Client: What is the starting design, and how does it sit?

Consultant: It is a nanobody against an HTH LysR-type domain-containing protein from Lactobacillus, possibly just one domain of it. All structures and binding outcomes here come from computer prediction, not measurement.

Target: MNDPDIMLNYLETLLKESNFTRAAEHLYISQPYLTQLIKRVEKKLGTTIINRDKVPFTLTESGQIYYQYLEC

Starting binder: QVQLVESGGGSVQAGGSLRLSCAASGKTSSLRSMGWFRQAPGKEREGVAALLTSSGRTYYADSVKGRFTVSLDNAKNTVYLQMNSLKPEDTALYYCAAAGEIVIGFEHEGLYDYWGQGTQVTVSA

A model of the two together, with the target as the first chain:
Amino acid sequence: MNDPDIMLNYLETLLKESNFTRAAEHLYISQPYLTQLIKRVEKKLGTTIINRDKVPFTLTESGQIYYQYLEC
Amino acid sequence: QVQLVESGGGSVQAGGSLRLSCAASGKTSSLRSMGWFRQAPGKEREGVAALLTSSGRTYYADSVKGRFTVSLDNAKNTVYLQMNSLKPEDTALYYCAAAGEIVIGFEHEGLYDYWGQGTQVTVSA
Repeated sequence: MNDPDIMLNYLETLLKESNFTRAAEHLYISQPYLTQLIKRVEKKLGTTIINRDKVPFTLTESGQIYYQYLEC
Repeated sequence: QVQLVESGGGSVQAGGSLRLSCAASGKTSSLRSMGWFRQAPGKEREGVAALLTSSGRTYYADSVKGRFTVSLDNAKNTVYLQMNSLKPEDTALYYCAAAGEIVIGFEHEGLYDYWGQGTQVTVSA
């Protein structure tokens, strides 16, 4: 399980870039690893946290709650 | 419906300071994100600073880090931009913007739903 501060940085970078490949490049991690991390969180929560249907990416309602949890 | 009104713009010499204010009115309890953008003549509008209203988490453009501070007074529904050590390149029309959802930073200005009319800042050499 990743440190909440690390997850915040990953989410922020992903949302700013609105692109998994560019976000992963900025974070110095692989794109598959970033995708897996997001998928694992969504599986644990039972819901999506990122709207990917449009660019720019946004947080879902559950994603906003998760983001605020990580800030605590 | 939310209305945003900026104030505090003006002319200053390089090295000076200004404090911009953005008063929000209407359904302000729905706002989750607020920020400042600027547009110099002939350039695209760019993000300057932003904050999340619930946590107070802030974001700054690299060009203004250490010089500008964004803050929120919840009681007055007013966001501020304190601008110190001003440079001629800070000359621009400054806009306040707000959103009803969490927006991380300011890279995607289209996510900000509400906009003010702008206040002019002019910095002389």

Numbering is sequential along each chain, with no antibody scheme. The binder's CDR3 lies across target helix residues Glu12, Leu15, Lys16, Gln64, Tyr67 and Gln68, and loop residues Pro56, Thr58 and Leu59. CDR2 meets target Glu12, Tyr67, Gln68 and Glu71, while CDR1's Arg32 hydrogen-bonds to target Gln64. Each mutant is built on and compared with the baseline, the best binder so far.

Client: Take R57Y, E101P, E107R and L111I. Arg57 binds target Glu12 and Tyr67, Glu101 grazes Gln64, Glu107 rests on Lys16, and Leu111 on Pro56 and Thr58. Is this likely to harm binding?

Consultant: Yes, severely; no reliable pose is predicted. Tyrosine cannot replace arginine's salt bridge, though any of these changes could contribute.

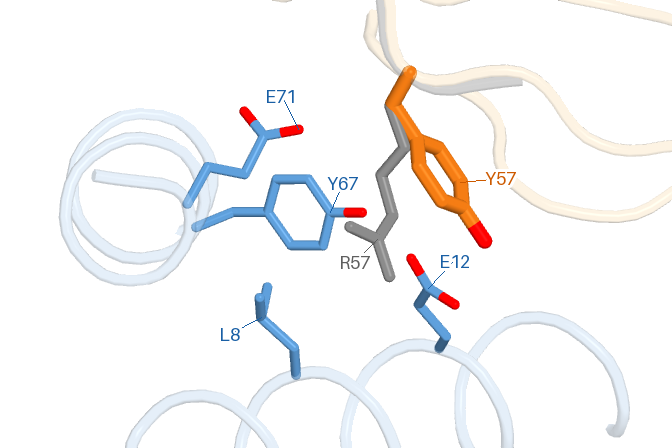
R57Y overlaid on the baseline pose near target Glu12 and Tyr67, with the old side chain gray, the new orange and target residues blue. In every panel, a dashed line is a polar contact in that particular model; some don't hold up in repeat predictions, and the text doesn't count them.

Client: Next, S55R and R57P. Ser55 hydrogen-bonds to target Glu71, and Arg57 pairs with Glu12. Your best estimate for binding?

Consultant: Much weaker, by this estimate. Arg55 finds target Asp5 and Ser54 reaches Glu71, but Pro57 merely rests against Glu12, and Tyr59 loses its contacts. The new salt bridge apparently cannot replace that network.

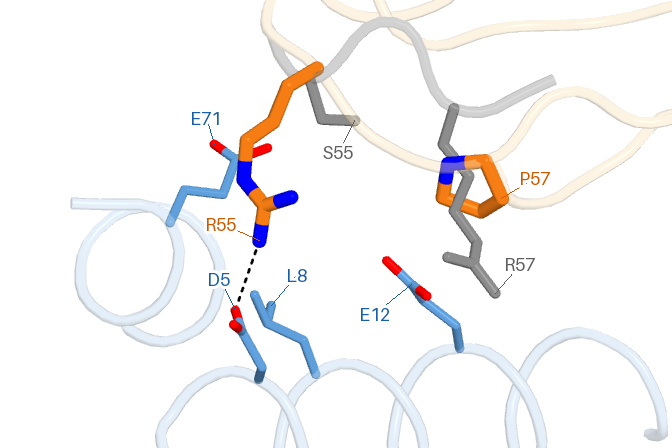
S55R and R57P near target Asp5, Glu12 and Glu71, with the old binder overlaid on the new pose.

Client: Leu52 packs against target Tyr67, and Leu111 against Pro56 and Thr58. Briefly: L52V with L111Q, and binding?

Consultant: Greatly impaired in the prediction, with no dependable pose. Shortening one leucine and making the other polar may weaken both hydrophobic contacts.

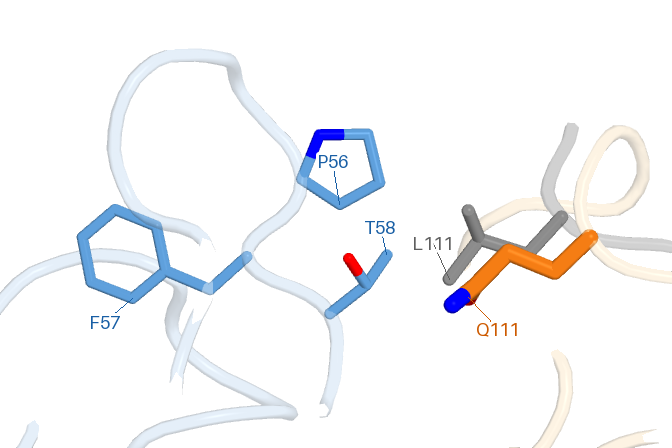
L111Q beside target Pro56, Phe57 and Thr58.

Client: Consider L52F, S54K, Y59R and I104L. Leu52 touches target Tyr67, Ser54 bonds to Gln68, Tyr59 to Glu12 and Tyr67, and Ile104 contacts Glu12, Leu15, Lys16 and Tyr67. How does recognition change?

Consultant: Predicted recognition worsens sharply, leaving no trustworthy pose. CDR2 may be crowded by its larger residues, but no individual change can be blamed.

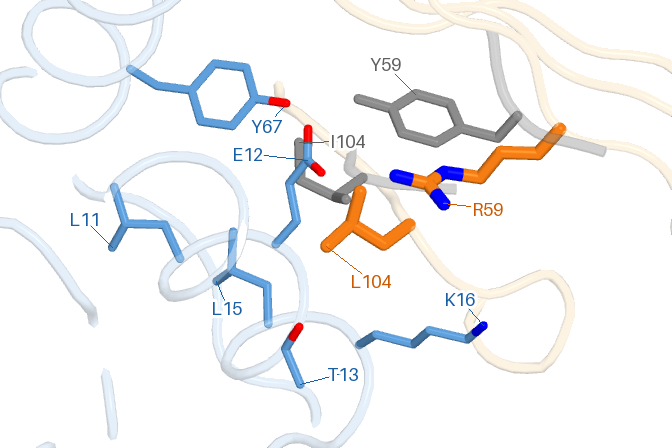
I104L and Y59R near target Glu12, Leu15, Lys16 and Tyr67.

Client: Do L52N and S54G, at those same contacts with target Tyr67 and Gln68, compromise recognition?

Consultant: Yes, predicted recognition falls. Asn52 bonds to target Glu71 and Ser55 packs against it, but Gly54 has no steady contact. Leucine on the aromatic ring may be worth more than an added polar bond.

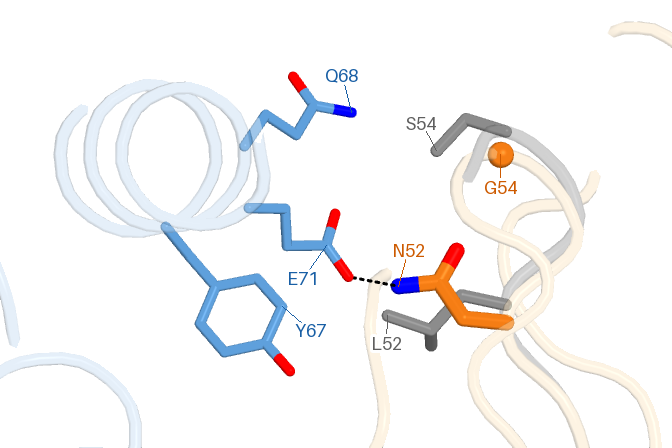
L52N and S54G beside target Tyr67, Gln68 and Glu71.

Client: Now G100K, E101R, I104M and G110D. Neither glycine has a steady contact, Glu101 skims target Gln64, and Ile104 sits among Glu12, Leu15, Lys16 and Tyr67. Does this cost any binding?

Consultant: No, it gains predicted binding and becomes the baseline. Met104 keeps isoleucine's partners, Arg101 packs on target Thr58, Lys100 brushes Gln64, and Asp110 makes no steady contact. Ser54 and Ser55 add contacts with Glu71, while some bonds to Tyr67 and Lys16 go. Reaching Thr58 may help, but the credit is shared.

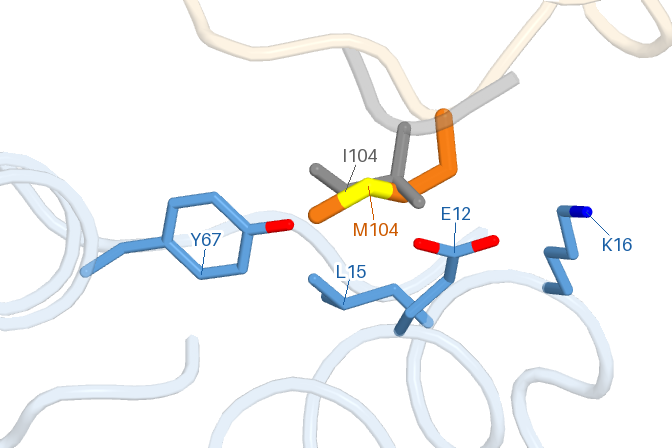
I104M among target Glu12, Leu15, Lys16 and Tyr67.

Client: Arg32 now touches target Gln64 and bonds to Gln68; Ser54 touches Gln68 and bonds to Glu71. Are R32N and S54H likely to be harmful?

Consultant: Yes, likely harmful. Asn32 keeps the Gln68 bond without the Gln64 packing, and His54 only grazes its neighbours. Arginine's reach and serine's compactness probably fit better.

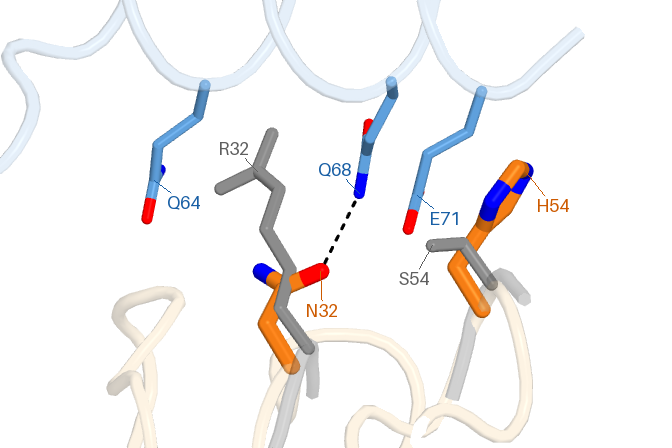
R32N and S54H near target Gln64, Gln68 and Glu71.

Client: What do you estimate for R57N, Y59R, R101H and M104N? Arg57 pairs with target Glu12, Tyr59 touches Glu12 and Lys16, Arg101 touches Thr58, and Met104 covers the Leu15 patch.

Consultant: Binding weakens greatly, by this estimate, and the pose is uncertain. Losing a salt bridge while putting polar asparagine against target Leu15 could explain it.

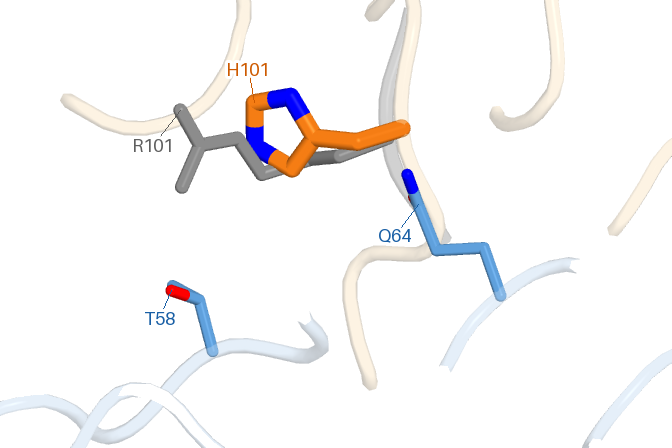
R101H overlaid on the baseline pose near target Thr58 and Gln64.

Client: Arg101 rests on target Thr58, and His108 on Pro56. Briefly: R101E with H108N?

Consultant: Predicted binding is badly impaired, with no convincing pose. The starting design docks with Glu101, so losing histidine's ring is a suspect, though unproven.

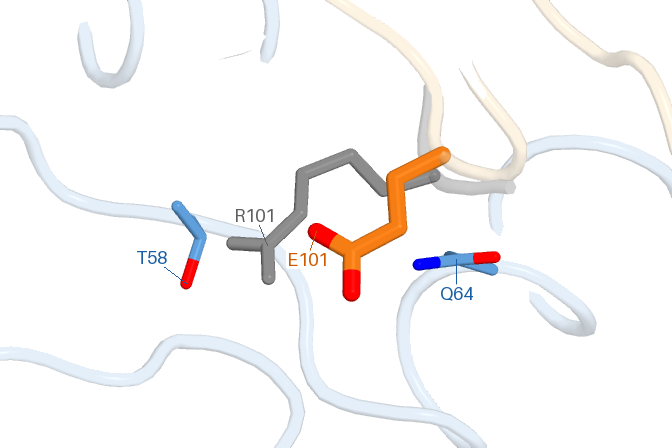
R101E near target Thr58 and Gln64.

Client: How do R32K, S54D, S55D and Y59E alter recognition? The originals contact target Gln64, Gln68 and Glu71, with Tyr59 on Glu12 and Lys16.

Consultant: It is predicted to worsen greatly, and no clear pose emerges. The added acids would face target Glu71 and Glu12, so repulsion is plausible.

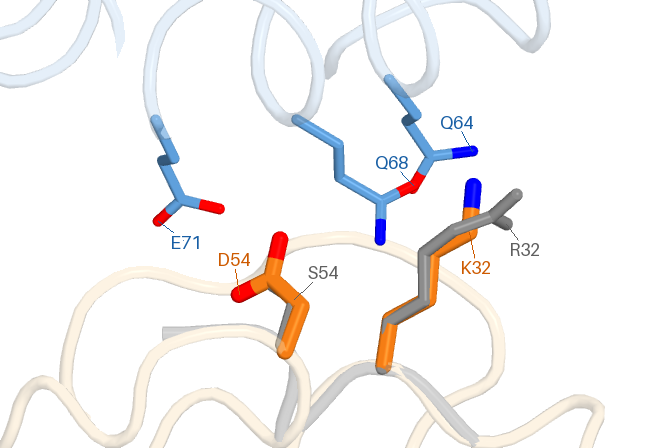
R32K and S54D overlaid on the baseline pose near target Gln64, Gln68 and Glu71.

Client: Arg32 meets target Gln64 and Gln68, and Leu52 meets Tyr67. Do R32N and L52R compromise recognition?

Consultant: Yes, heavily in the model. Asn32 still bonds to Gln68, and Arg52 forms a salt bridge with Glu71, but the Tyr67 packing and some serine contacts with Glu71 vanish. R32N with S54H costs less, suggesting that this leucine matters.

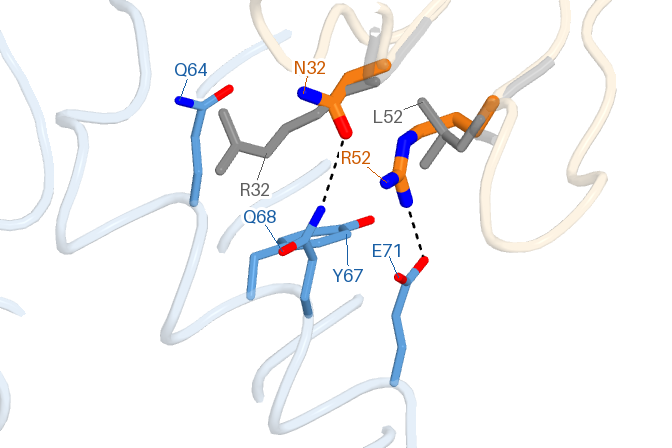
L52R and R32N near target Gln64, Tyr67, Gln68 and Glu71.

Client: Ser54 contacts target Gln68 and Glu71. Ile102 packs against Leu59, Gln64, Tyr67 and Gln68, and its backbone bonds to Gln64. Do S54R and I102L cost anything?

Consultant: Yes, much of the predicted binding, along with any reliable pose. Arginine may be too bulky, or the site may need isoleucine's branching.

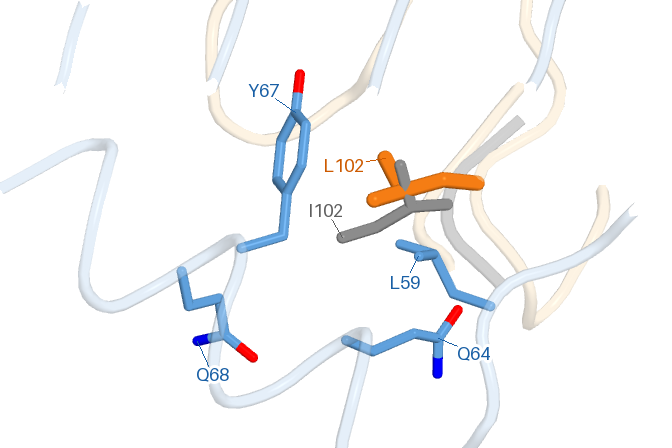
I102L among target Leu59, Gln64, Tyr67 and Gln68.

Client: Arg101 lies on target Thr58, and Met104 on Glu12, Leu15, Lys16 and Tyr67. Are R101L and M104L likely to do harm?

Consultant: No, they are likely beneficial, and both enter the baseline. Leu101 keeps Thr58, and Leu104 keeps all but Lys16, while Ser55 and Tyr59 lose packing. The contacts don't explain the gain; perhaps less flexible hydrophobic side chains settle more easily.

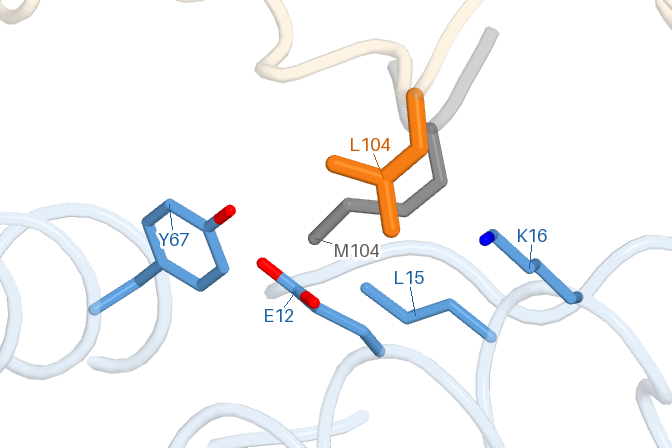
M104L among target Glu12, Leu15, Lys16 and Tyr67.

Client: Lys100 only brushes target Gln64, and Gly105 has no steady partner. Would K100G with G105I strengthen, weaken or preserve binding?

Consultant: Strengthen it, by this estimate, so both carry forward. The restored Gly100 bonds to Gln64 through its backbone, and Ile105 and Leu104 pack against target Lys16. Arg32 and Arg57 regain bonds to Gln68 and Tyr67, though the Ser54 bond to Glu71 and Ile102 packing on Gln68 go. Covering lysine's hydrocarbon stem may help.

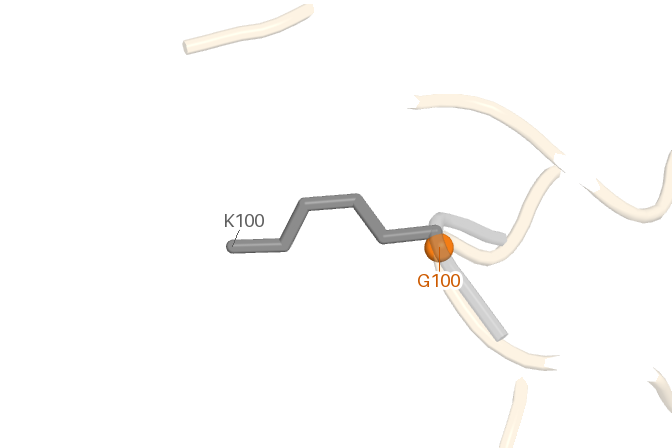
K100G, with no target residue near enough to be drawn.

Client: Ser54 rests on target Gln68, and Ile105 on Lys16. Briefly: S54H with I105Q?

Consultant: Strongly impaired binding is predicted. His54 bonds to target Glu71 and Gln105 to the Leu15 backbone, and some packing shifts. However, Leu52 leaves Tyr67, Leu104 leaves Lys16, and Arg32 loses its Gln68 bond, which seemingly outweighs those gains.

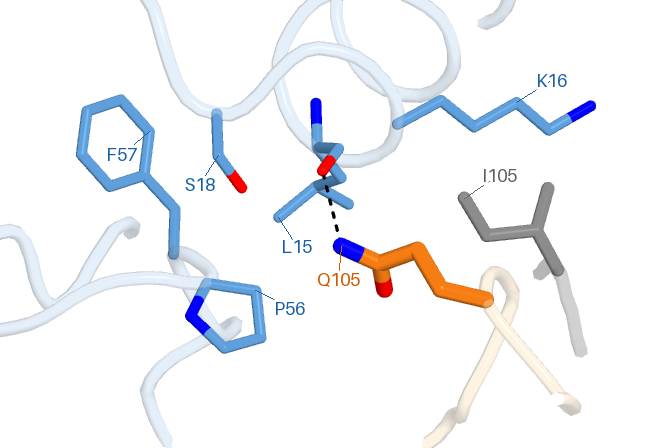
I105Q near target Leu15, Lys16, Ser18 and Pro56.

Client: Leu104 touches target Glu12, Leu15 and Lys16, and His108 touches Lys16 and Pro56. How do L104I and H108D alter recognition?

Consultant: It worsens considerably in the prediction. Ile104 loses Glu12, Asp108 hardly reaches Pro56, and the binder's Arg57 and Leu111 lose Tyr67 and Thr58 respectively. Since isoleucine serves in the starting design, losing histidine's ring seems the likelier cause.

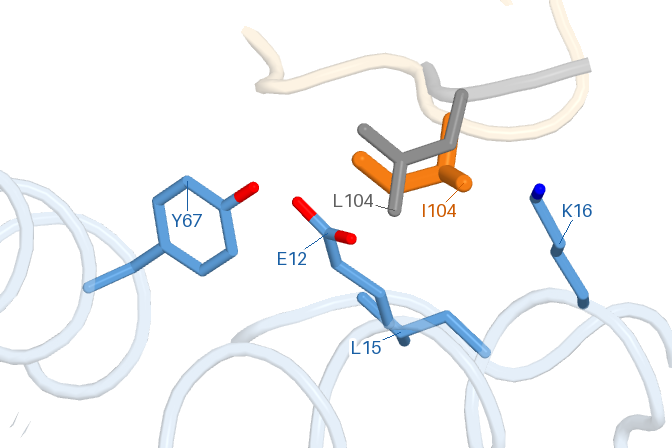
L104I near target Glu12, Leu15, Lys16 and Tyr67.

Client: Leu101 packs on target Thr58, and Ile105 on Lys16. Do L101V and I105P compromise recognition?

Consultant: Yes, severely by prediction, with no credible pose. Valine may fall short of Thr58, and proline could distort CDR3.

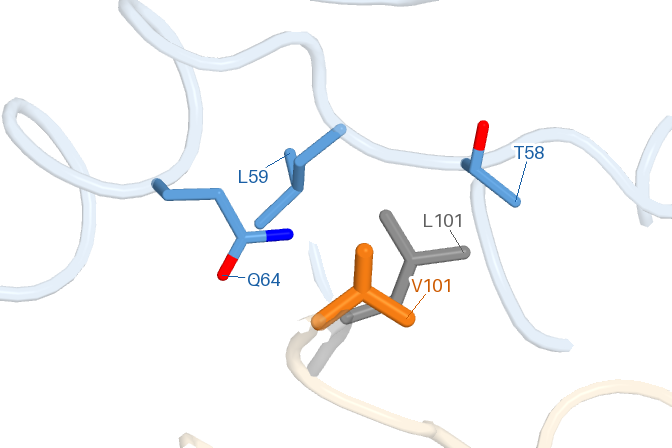
L101V near target Thr58, Leu59 and Gln64.

Client: Arg57 binds target Glu12 and Tyr67, close to the like-charged Lys16; Leu104 covers Glu12, Leu15 and Lys16. Do R57H and L104Y cost any binding?

Consultant: Yes, the predicted loss is large and the pose unresolved. Mostly neutral histidine would forfeit the salt bridge, and tyrosine may crowd the patch.

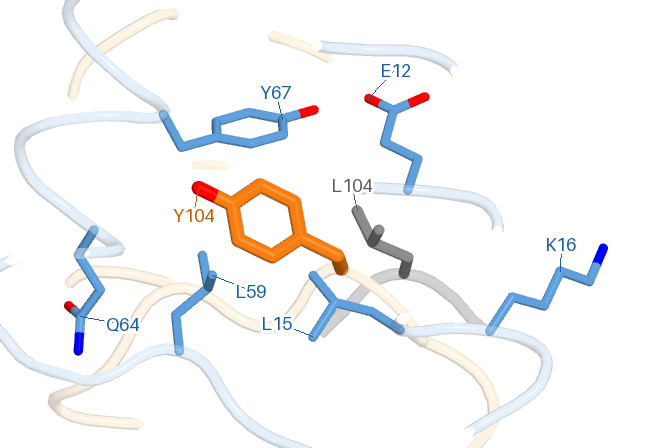
L104Y near target Glu12, Leu15, Lys16 and Tyr67.

Client: Are S54R and L104W likely to be harmful? Ser54 touches target Gln68, and Leu104 that same Leu15 patch.

Consultant: Yes, likely very harmful, without a dependable pose. Both add considerable bulk, and either could obstruct docking.

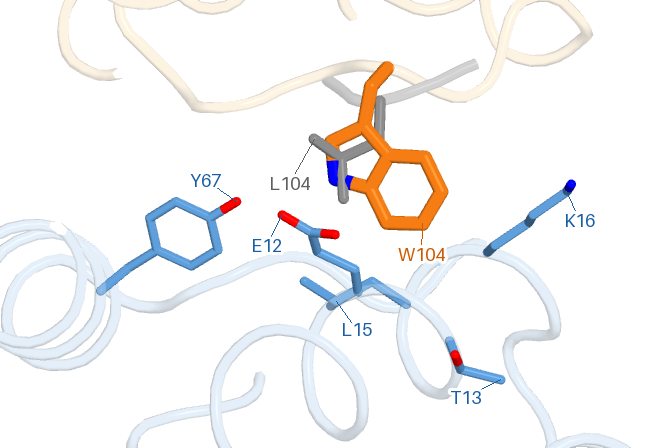
L104W near target Glu12, Leu15, Lys16 and Tyr67.

Client: Which design comes out best?

Consultant: The baseline reached with K100G and G105I. It differs from the start by E101L, I104L, G105I and G110D, and its predicted binding is far better, with a confidently modelled interface.

Final binder: QVQLVESGGGSVQAGGSLRLSCAASGKTSSLRSMGWFRQAPGKEREGVAALLTSSGRTYYADSVKGRFTVSLDNAKNTVYLQMNSLKPEDTALYYCAAAGLIVLIFEHEDLYDYWGQGTQVTVSA

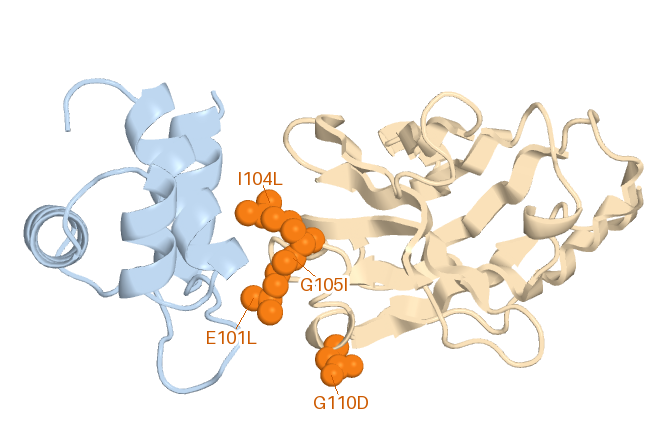
The final complex, with the target pale blue, the binder pale orange and side chains that differ from the start as orange spheres.

Client: What does this target want from a binder?

Consultant: The predictions favor aliphatic packing from CDR3: Ile102 against target Leu59, Gln64 and Tyr67, Leu104 against Glu12, Leu15 and Lys16, Ile105 on Lys16, Leu101 on Thr58, and Leu111 on Pro56 and Thr58. His108 spans target Lys16 and Pro56, while the backbones of Gly100 and Ile102 bond to Gln64.

Around that core, they favor Leu52 on target Tyr67, small serines at binder positions 54 and 55 beside target Gln68 and Glu71, and long, positive side chains at 57 and 32. Arg57 pairs with target Glu12, and Arg32 with Glu61 while bonding to Gln68.

They disfavor acids in CDR2, bulk at 54, aromatic or polar residues at 104, proline at the positions tried, and trading away Leu52, Arg57 or His108, even for new polar contacts. Every mutant combines changes, so these preferences for individual positions remain inferences.